The target is a GyrI-like small molecule binding domain-containing protein from the Terrabacteria group, and the sequence used may be a single domain of it. The site centres on a β-strand and the loop before it, with a helix alongside. The binder is a 122-residue nanobody (VHH). All structures and binding outcomes described here come from computational prediction, not from measurement.

Target sequence: MEFLTIEEGLCVQCMHIGPFDDEPGTIARMDQYLLENGYENDFSKERFHHEIYLSDARRVAPEKWRTVIRHPIK

Starting nanobody: DVQLVESGGGLVQPGGSLRLSCAASGFTFSSYTMGWFRQAPGKEREFIGAINPTGSSRWYAYSEKGRFTISRDNSKNTLYLQMNSLRPEDTAVYYCAADEGEEPRFDFYAYWGQGTLVTVSS

The predicted pose of the binder on its target:
């Protein structure tokens, strides 16, 4: 096992289940959470939309794909 | 020794699609984070997205999220950028870039391609 240190700063993340075209719904829920809790998105030249793919697209149907969506916040 | 060669650029109508390719040689492609950038005339170079060595992590500038998809095929040493719903403001020279490691960088990559021109016009 190798240890890897990755710094992304303060973020919100959420598991998206399903095809990538359905991500706007998940993102809308994430954005509502930020509004309700006093956070804001912090996208910039250095802070990005990040997707982490947990499913093997060759073996898993799109409806069951699991993707972590991570957004920078402040 | 290291070579990154973009291809797939051209003239496309607004609303259209293009797929860019970046063929890599001279290094162990599967150990590198790959990125896409673009530069329109008179503008600063702009980060589009990046993909880690395995493809499990992908980063996008938020303005491009949903329209552009970055992918890679390590068996072919090739990076891809699928661009959909193209607009005239996407007209630019598109560059691929490579840096060893797992993290995207916005300001510096060790290796850069020569660029491929994308023109979006009716």
């Amino acid at each position: 096992m190798e240890f890897l240190t990755i710094e992304e700063g303060l973020c919100v993340q959420c598991m998206h289940i399903g095809p990538f075209d359905d991500e706007p719904g998940t993102i809308a829920r994430m954005d509502q959470y930020l509004l309700e809790n006093g956070y804001e998105n912090d996208f910039s030249k250095e802070r990005f939309h990040h997707e982490i793919y947990l499913s093997d697209a060759r073996r898993v149907a799109p409806e069951k794909w699991r993707t972590v969506i991570r957004h920078p916040i402040k | 020794d290291v070579q990154l060669v973009e291809s797939g650029g051209g003239l496309v109508q607004p609303g259209g699609s293009l797929r860019l390719s970046c063929a890599a040689s001279g290094f162990t492609f599967s150990s590198y984070t790959m990125g896409w950038f673009r530069q329109a005339p008179g503008k600063e170079r702009e980060f589009i997205g990046a993909i880690n060595p395995t493809g499990s992590s992908r980063w996008y500038a938020y303005s491009e999220k949903g329209r552009f998809t970055i992918s890679r095929d390590n068996s072919k040493n090739t990076l891809y950028l699928q661009m959909n719903s193209l607009r005239p403001e996407d007209t630019a020279v598109y560059y691929c870039a490579a840096d060893e490691g797992e993290e995207p960088r916005f300001d510096f990559y060790a290796y850069w391609g020569q660029g491929t021109l994308v023109t979006v016009s009716s």

Residues are numbered sequentially along each chain, not by an antibody scheme. In the starting design, CDR2 and the adjoining framework run along the target strand, with binder S56, R58 and Y60 forming backbone hydrogen bonds to target Y53, E51 and H49, respectively. Binder S57 and W59 both hydrogen-bond to target H50, while binder F47 and W59 lie against target F48. Salt bridges join binder E44 to target K45 and binder K65 to target E23. CDR3 touches target L4, I6, K45 and E46. Each candidate is made from, and compared with, the best design so far, called the working design.

## Candidate 1: S57N+R58K

For the S57N+R58K variant, the predicted binding affinity improves. In CDR2, N57 keeps the serine's hydrogen bond and packing with target H50 and also reaches target I52. K58, like the arginine, bonds through its backbone to target E51 and rests on target Y53. The slightly longer polar side chain at 57 may fill the site better, although the two effects are not separated. Both mutations are carried forward.

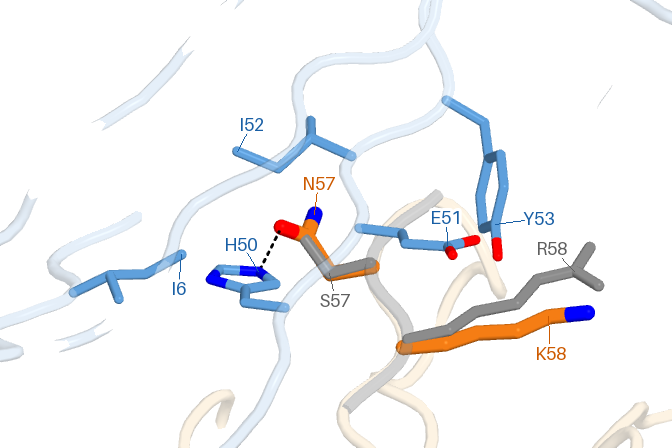
S57N+R58K, with old side chains in gray, new ones in orange, and target residues, including H50, E51, I52 and Y53, in blue. Each close-up shows one of several predicted models, with close polar atoms joined by dashes; the discussion ignores those that don't recur across predictions.

## Candidate 2: S56Y+K58W+F106D

Predicted binding, given S56Y+K58W+F106D, drops sharply. The nanobody can no longer be placed reliably. Two bulky aromatics replace CDR2 residues that pair with target Y53 and E51, and may crowd that pairing. In CDR3, an acid replaces a ring lying against target K45 and E46, where E46 could repel it.

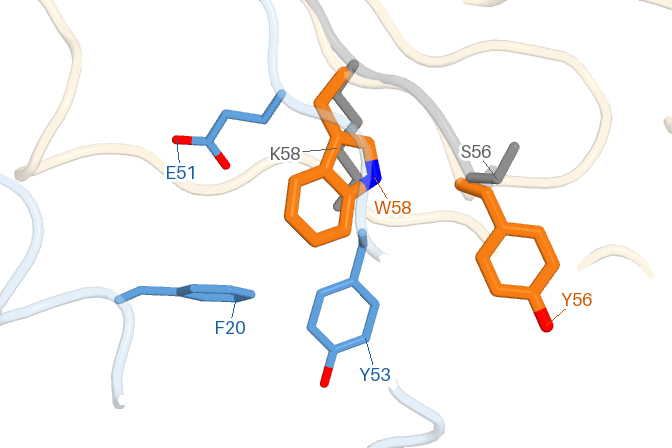
S56Y+K58W beside target F20, E51 and Y53.

## Candidate 3: N57Y+K58Y

N57Y+K58Y renders the binder far less potent in predicted binding. No dependable complex forms in the model, so the new contacts are unknown. A tyrosine ring may be too large for the spot where asparagine meets target H50 and I52.

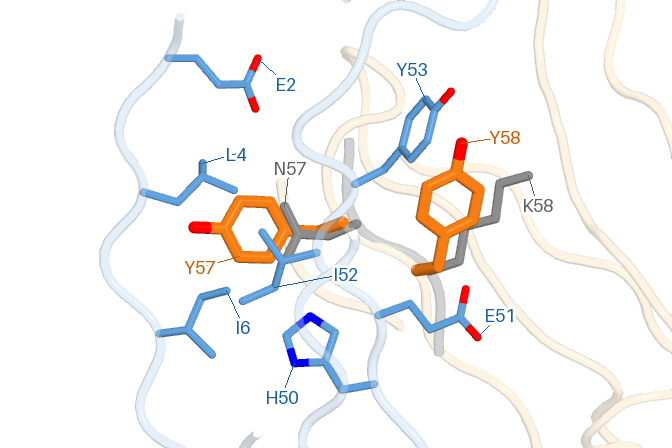
N57Y+K58Y near target H50, E51, I52 and Y53.

## Candidate 4: N57W+K58Y

For the N57W+K58Y variant, the computed affinity declines steeply. The binding geometry is again uncertain. Tryptophan is larger still and seems unlikely to reproduce the compact amide's hydrogen bond to target H50, although K58Y, shared with the previous candidate, may also contribute.

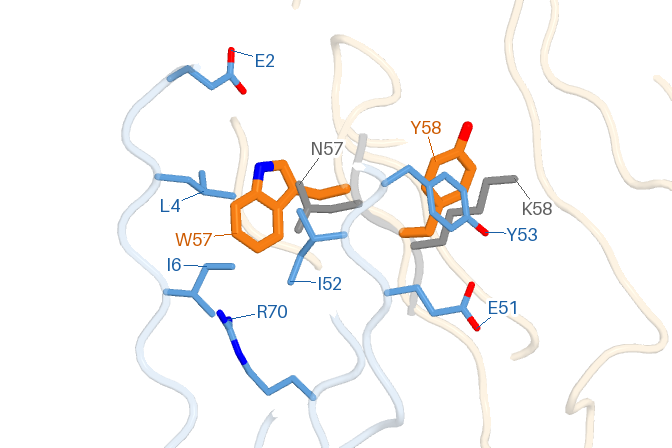
N57W+K58Y near target E51, I52, Y53 and R70.

## Candidate 5: T54S+F106V

With T54S+F106V, modelled binding to the target rises. CDR2 position 54 has no lasting target contact before or after. In CDR3, the valine sits against target E46 and F48, whereas the phenylalanine meets K45 and E46. Binder N57 stops packing against target H50 but keeps its hydrogen bond. A small hydrophobic group may suit this loop better than a ring beside charged residues, though T54S could share the credit. Both mutations enter the working design.

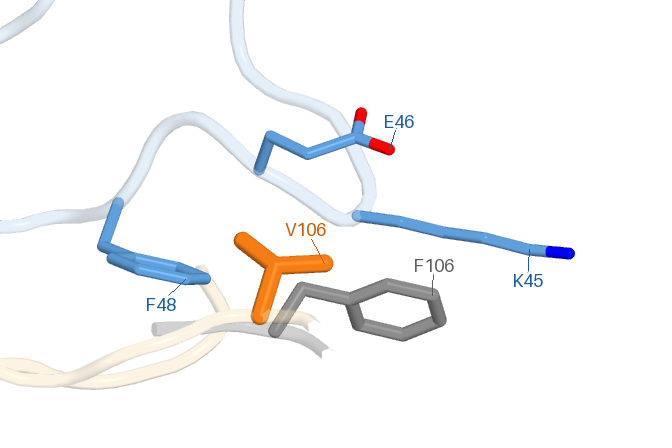
F106V beside target K45, E46 and F48.

## Candidate 6: K58Y+V106W

K58Y+V106W is predicted to make the nanobody a less potent binder. Y58 preserves the backbone bond to target E51 and the contact with target Y53. W106 spreads across target K45, E46 and F48, and binder W59 gains a hydrogen bond to target E8. However, the salt bridge from binder E44 to target K45 disappears, which may outweigh the gains. Since Y58 can be accommodated here, position 57 is the likelier source of trouble in candidates 3 and 4.

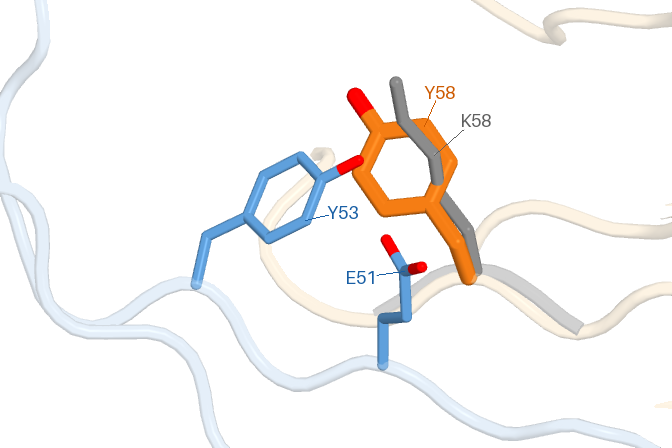
K58Y beside target E51 and Y53.

## Candidate 7: K58T+W59N

For K58T+W59N, the expected affinity falls greatly. The model finds no convincing placement. In the working design, CDR2 residue W59 covers target F48 and H50 and hydrogen-bonds to the latter. Asparagine offers little of that flat surface, and threonine at 58 has less reach than lysine toward target Y53.

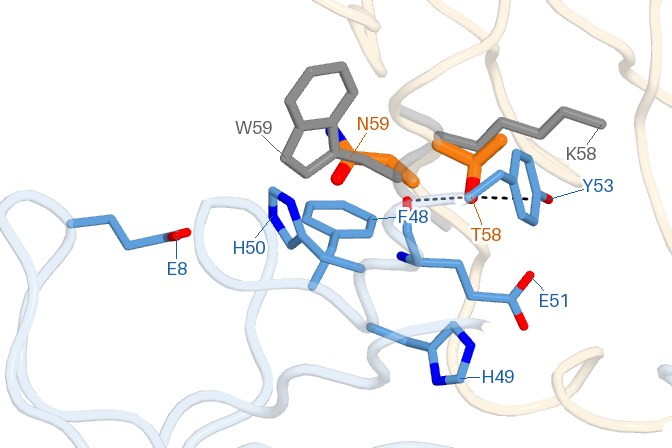
K58T+W59N with target F48, H50, E51 and Y53.

## Candidate 8: S56Y+P104W

Given S56Y+P104W, computed binding drops heavily. The complex is too uncertain to assign contacts. Binder S56 normally pairs with the backbone of target Y53, while P104 in CDR3 only grazes target F48. Added bulk at the strand pairing, or loss of the proline's restraint on the loop, could be responsible.

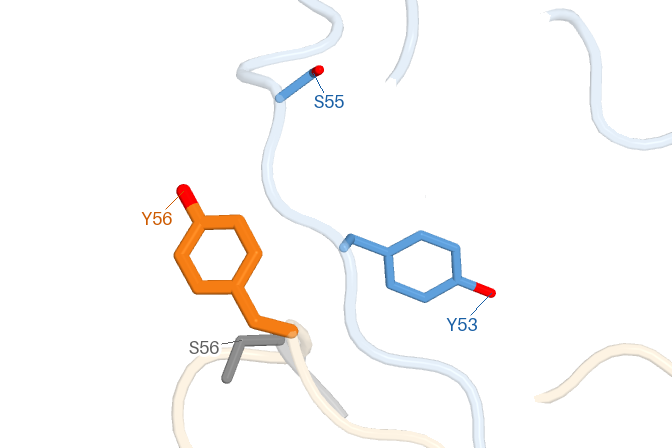
S56Y beside target Y53 and S55.

## Candidate 9: S56T+W59D

S56T+W59D leaves the binder much weaker in the prediction. No reliable pose emerges. Aspartate removes the aromatic cover over target F48 and H50 and would bring negative charge near target E8. Threonine adds a branch next to the backbone bond with target Y53, at a cost that cannot be separated.

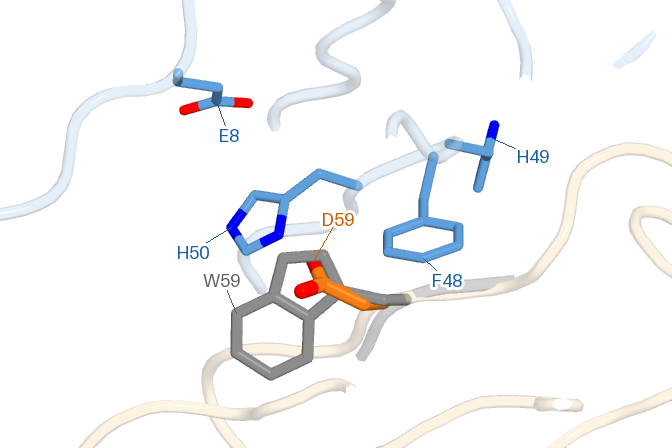
W59D with target E8, F48, H49 and H50.

## Candidate 10: W59Y+E103L

For the W59Y+E103L variant, the modelled affinity declines. Y59 retains the packing against target F48 and H50 and the hydrogen bond to H50, and binder N57 regains its packing there. In CDR3, L103 only brushes target I6, on which the glutamate rests. A polar aromatic at 59 thus appears able to hold the pose. Its smaller ring may explain the decline, but E103L could also contribute.

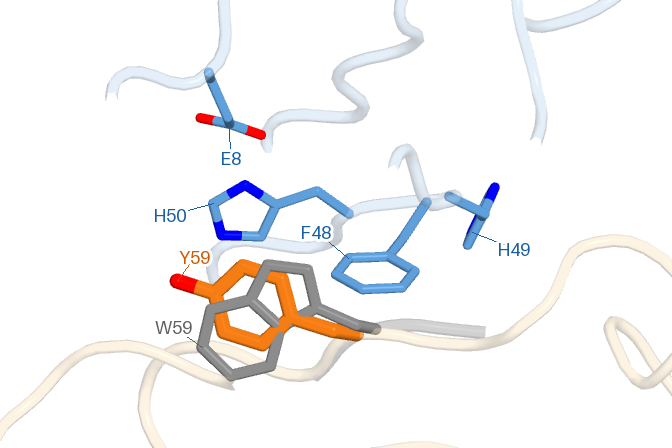
W59Y with target E8, F48, H49 and H50.

## Candidate 11: T33L+P53G+G55R

With T33L+P53G+G55R, predicted binding rises. Binder positions 33 in CDR1 and 53 in CDR2 make no persistent target contact in either form, and position 55 still only skims target Y53. Elsewhere, binder P104 now settles against target F48. The mutated residues' contacts do not explain the gain, which may reflect altered loop shape. All three mutations are retained.

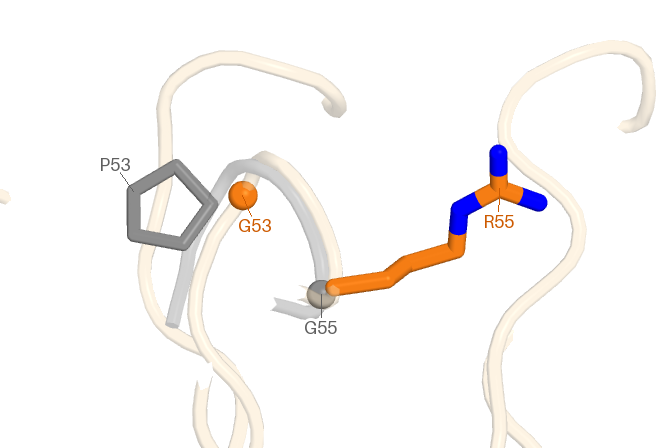
P53G+G55R, with no target residue near enough to be drawn.

## Candidate 12: S56V+W59N

S56V+W59N is expected to make the binder far less potent. Its position on the target becomes uncertain. As in candidate 7, asparagine removes the ring that covers target F48 and H50. Valine may additionally disturb the backbone pairing with target Y53.

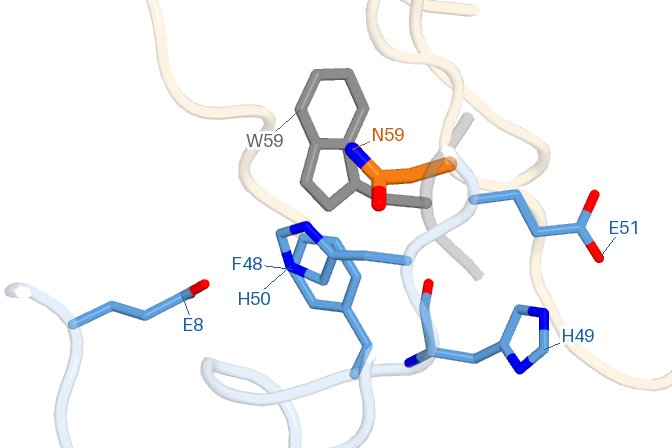
W59N with target E8, F48, H49, H50 and E51.

## Candidate 13: D99Q+E103N

For the D99Q+E103N variant, the computed affinity improves. Neither new CDR3 residue holds a stable target contact, so position 103 gives up its packing against target I6. Binder V106 also loses touch with target E46 and F48. These losses do not explain the improvement. One possibility is that removing two negative charges eases repulsion from nearby target acids such as E46. Both mutations join the working design.

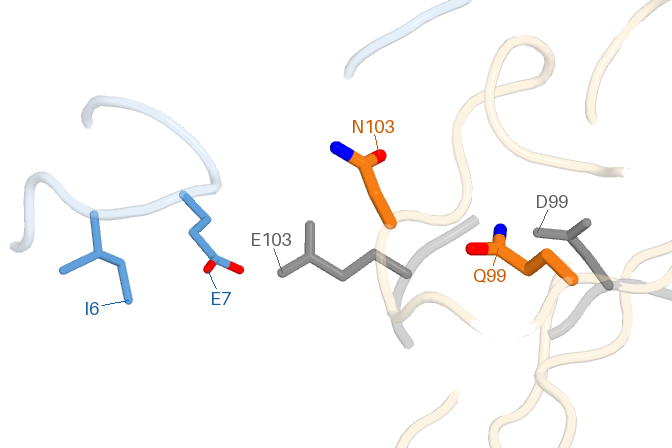
D99Q+E103N with target I6 and E7.

## Candidate 14: N57P+W59L+R105S

Given N57P+W59L+R105S, modelled binding drops steeply. No trustworthy complex results. In the working design, CDR3 residue R105 lies against target E46 and F48 and forms a salt bridge with E46, which serine cannot do. Proline and leucine lack the groups that hydrogen-bond to target H50, and proline may also distort the paired strand.

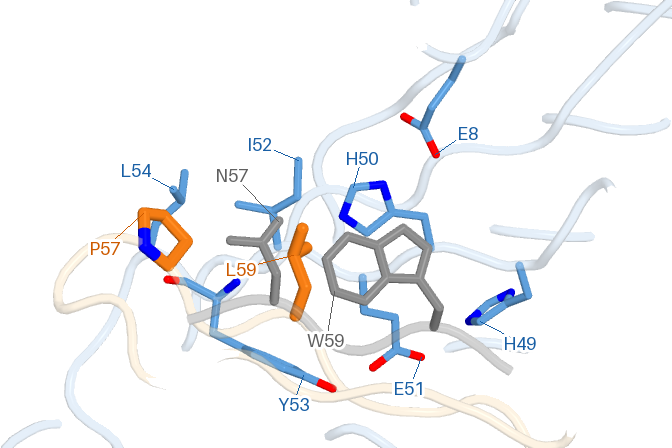
N57P+W59L laid onto the earlier design's pose, near target H49, H50, E51 and I52.

## Candidate 15: S56E+W59M

S56E+W59M renders the nanobody a much weaker predicted binder. The model does not settle on a binding mode. Methionine is hydrophobic but lacks the ring and hydrogen-bond donor that tryptophan presents to target F48 and H50. Glutamate also adds length and charge at the pairing with target Y53.

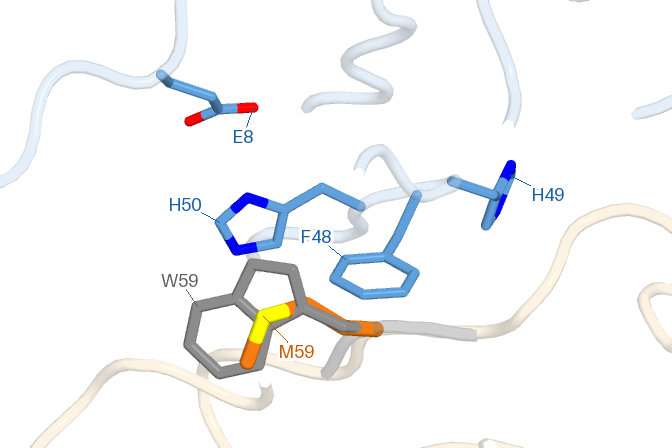
W59M with target E8, F48, H49 and H50.

## Candidate 16: K58M+W59Q

For K58M+W59Q, the predicted affinity declines sharply. The interface is again unresolved. Methionine could plausibly lie on target Y53 much as lysine does, so the loss of aromatic packing against target F48 and H50 is the likelier cause.

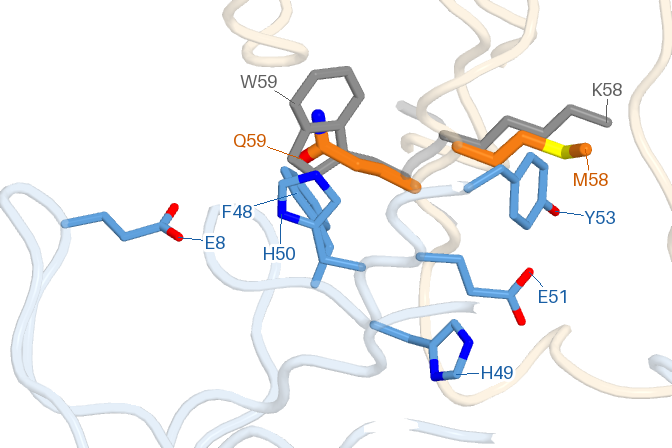
K58M+W59Q with target F48, H50, E51 and Y53.

## Candidate 17: R55Q+N57Y

With R55Q+N57Y, computed binding falls far below that of the working design. Q55, like the arginine, makes only glancing contact with target Y53. Y57 lies against target H50 and I52 but lacks the asparagine's hydrogen bond to H50, and binder W59 loses its own bond to that histidine. This suggests that a ring at 57 disrupts both polar contacts and that extra packing does not compensate.

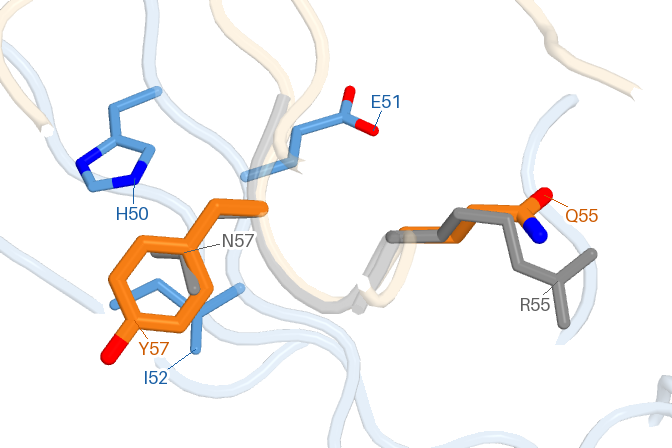
R55Q+N57Y with target H50, E51 and I52.

## Candidate 18: N57S+R105D

N57S+R105D makes the binder less potent in the model. S57 keeps the hydrogen bond to target H50 but no longer reaches target I52. D105 still touches target E46, but the salt bridge and the contact with target F48 are gone, leaving like charges side by side. Either mutation could account for the decline.

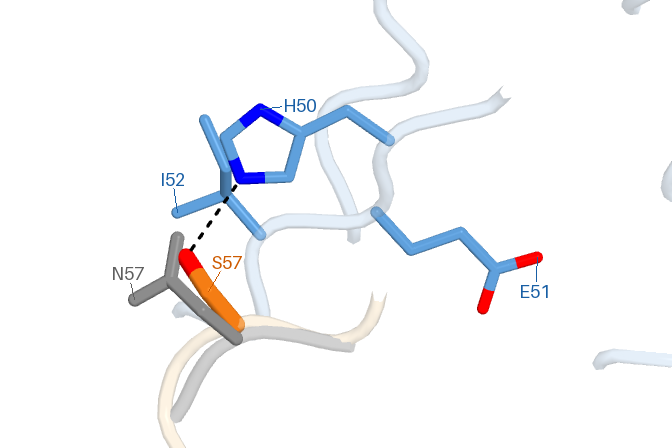
N57S beside target H50, E51 and I52.

## Candidate 19: N57Y+P104F+R105E

For the N57Y+P104F+R105E variant, the expected affinity declines greatly. The new contacts cannot be read with confidence. Tyrosine again puts bulk beside target H50, phenylalanine replaces the proline resting on target F48, and glutamate reverses the charge facing target E46. Any of these may contribute.

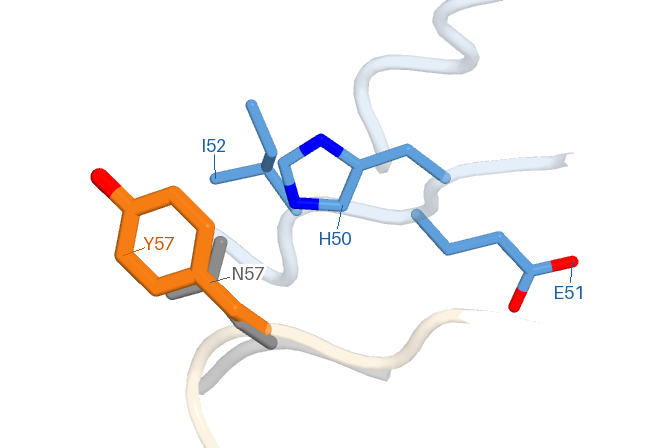
N57Y beside target H50, E51 and I52.

## The resulting design

The best design overall is candidate 13, which carries T33L+P53G+T54S+G55R+S57N+R58K+D99Q+E103N+F106V. Its predicted binding is far better than that of the starting nanobody, and its interface is modelled with confidence.

Final nanobody: DVQLVESGGGLVQPGGSLRLSCAASGFTFSSYLMGWFRQAPGKEREFIGAINGSRSNKWYAYSEKGRFTISRDNSKNTLYLQMNSLRPEDTAVYYCAAQEGENPRVDFYAYWGQGTLVTVSS

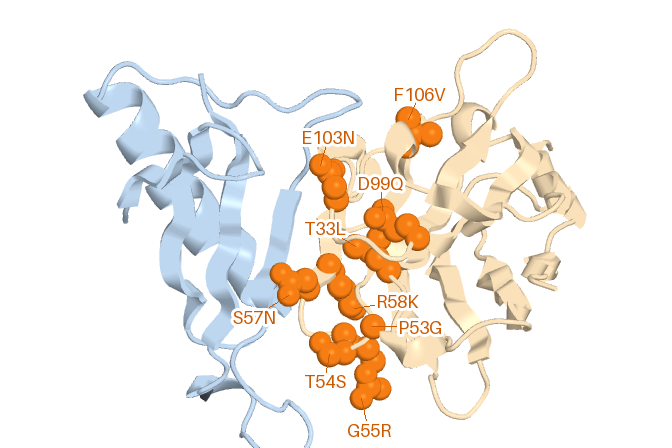
The whole final complex, with the target in pale blue, the binder in pale orange, and side chains that differ from the start as orange spheres.

## What the predictions favor

The predictions favor a binder that pairs with the target strand, using the backbones of positions 56, 58 and 60 to bond to target Y53, E51 and H49. Along this stretch they favor serine at 56, asparagine at 57 to reach target H50 and I52, lysine at 58 over target Y53, and tryptophan at 59 against target F48 and H50. Tyrosine at 58 or 59 is compatible with the pose, but appears only in candidates with weaker predicted binding.

Around this core, binder F47, P104 and R105 gather on target F48, and binder Y62 lies against target F43, H49 and H71. Complementary charges link binder R105 to target E46, binder E44 to target K45, and binder K65 to target E23 and E51. The framework residues among these are never varied, so their alternatives are untested. A less acidic CDR3 and a small residue at 106 both accompany predicted gains, as do some loop mutations with no direct target contact.

The predictions disfavor non-aromatic residues at 59, aromatics or proline at 57, larger residues at 56, and loss of the proline at 104 or the positive charge at 105. Every candidate combines mutations, so these preferences are inferences, best supported at positions 57 and 59, where the pattern recurs with different partners.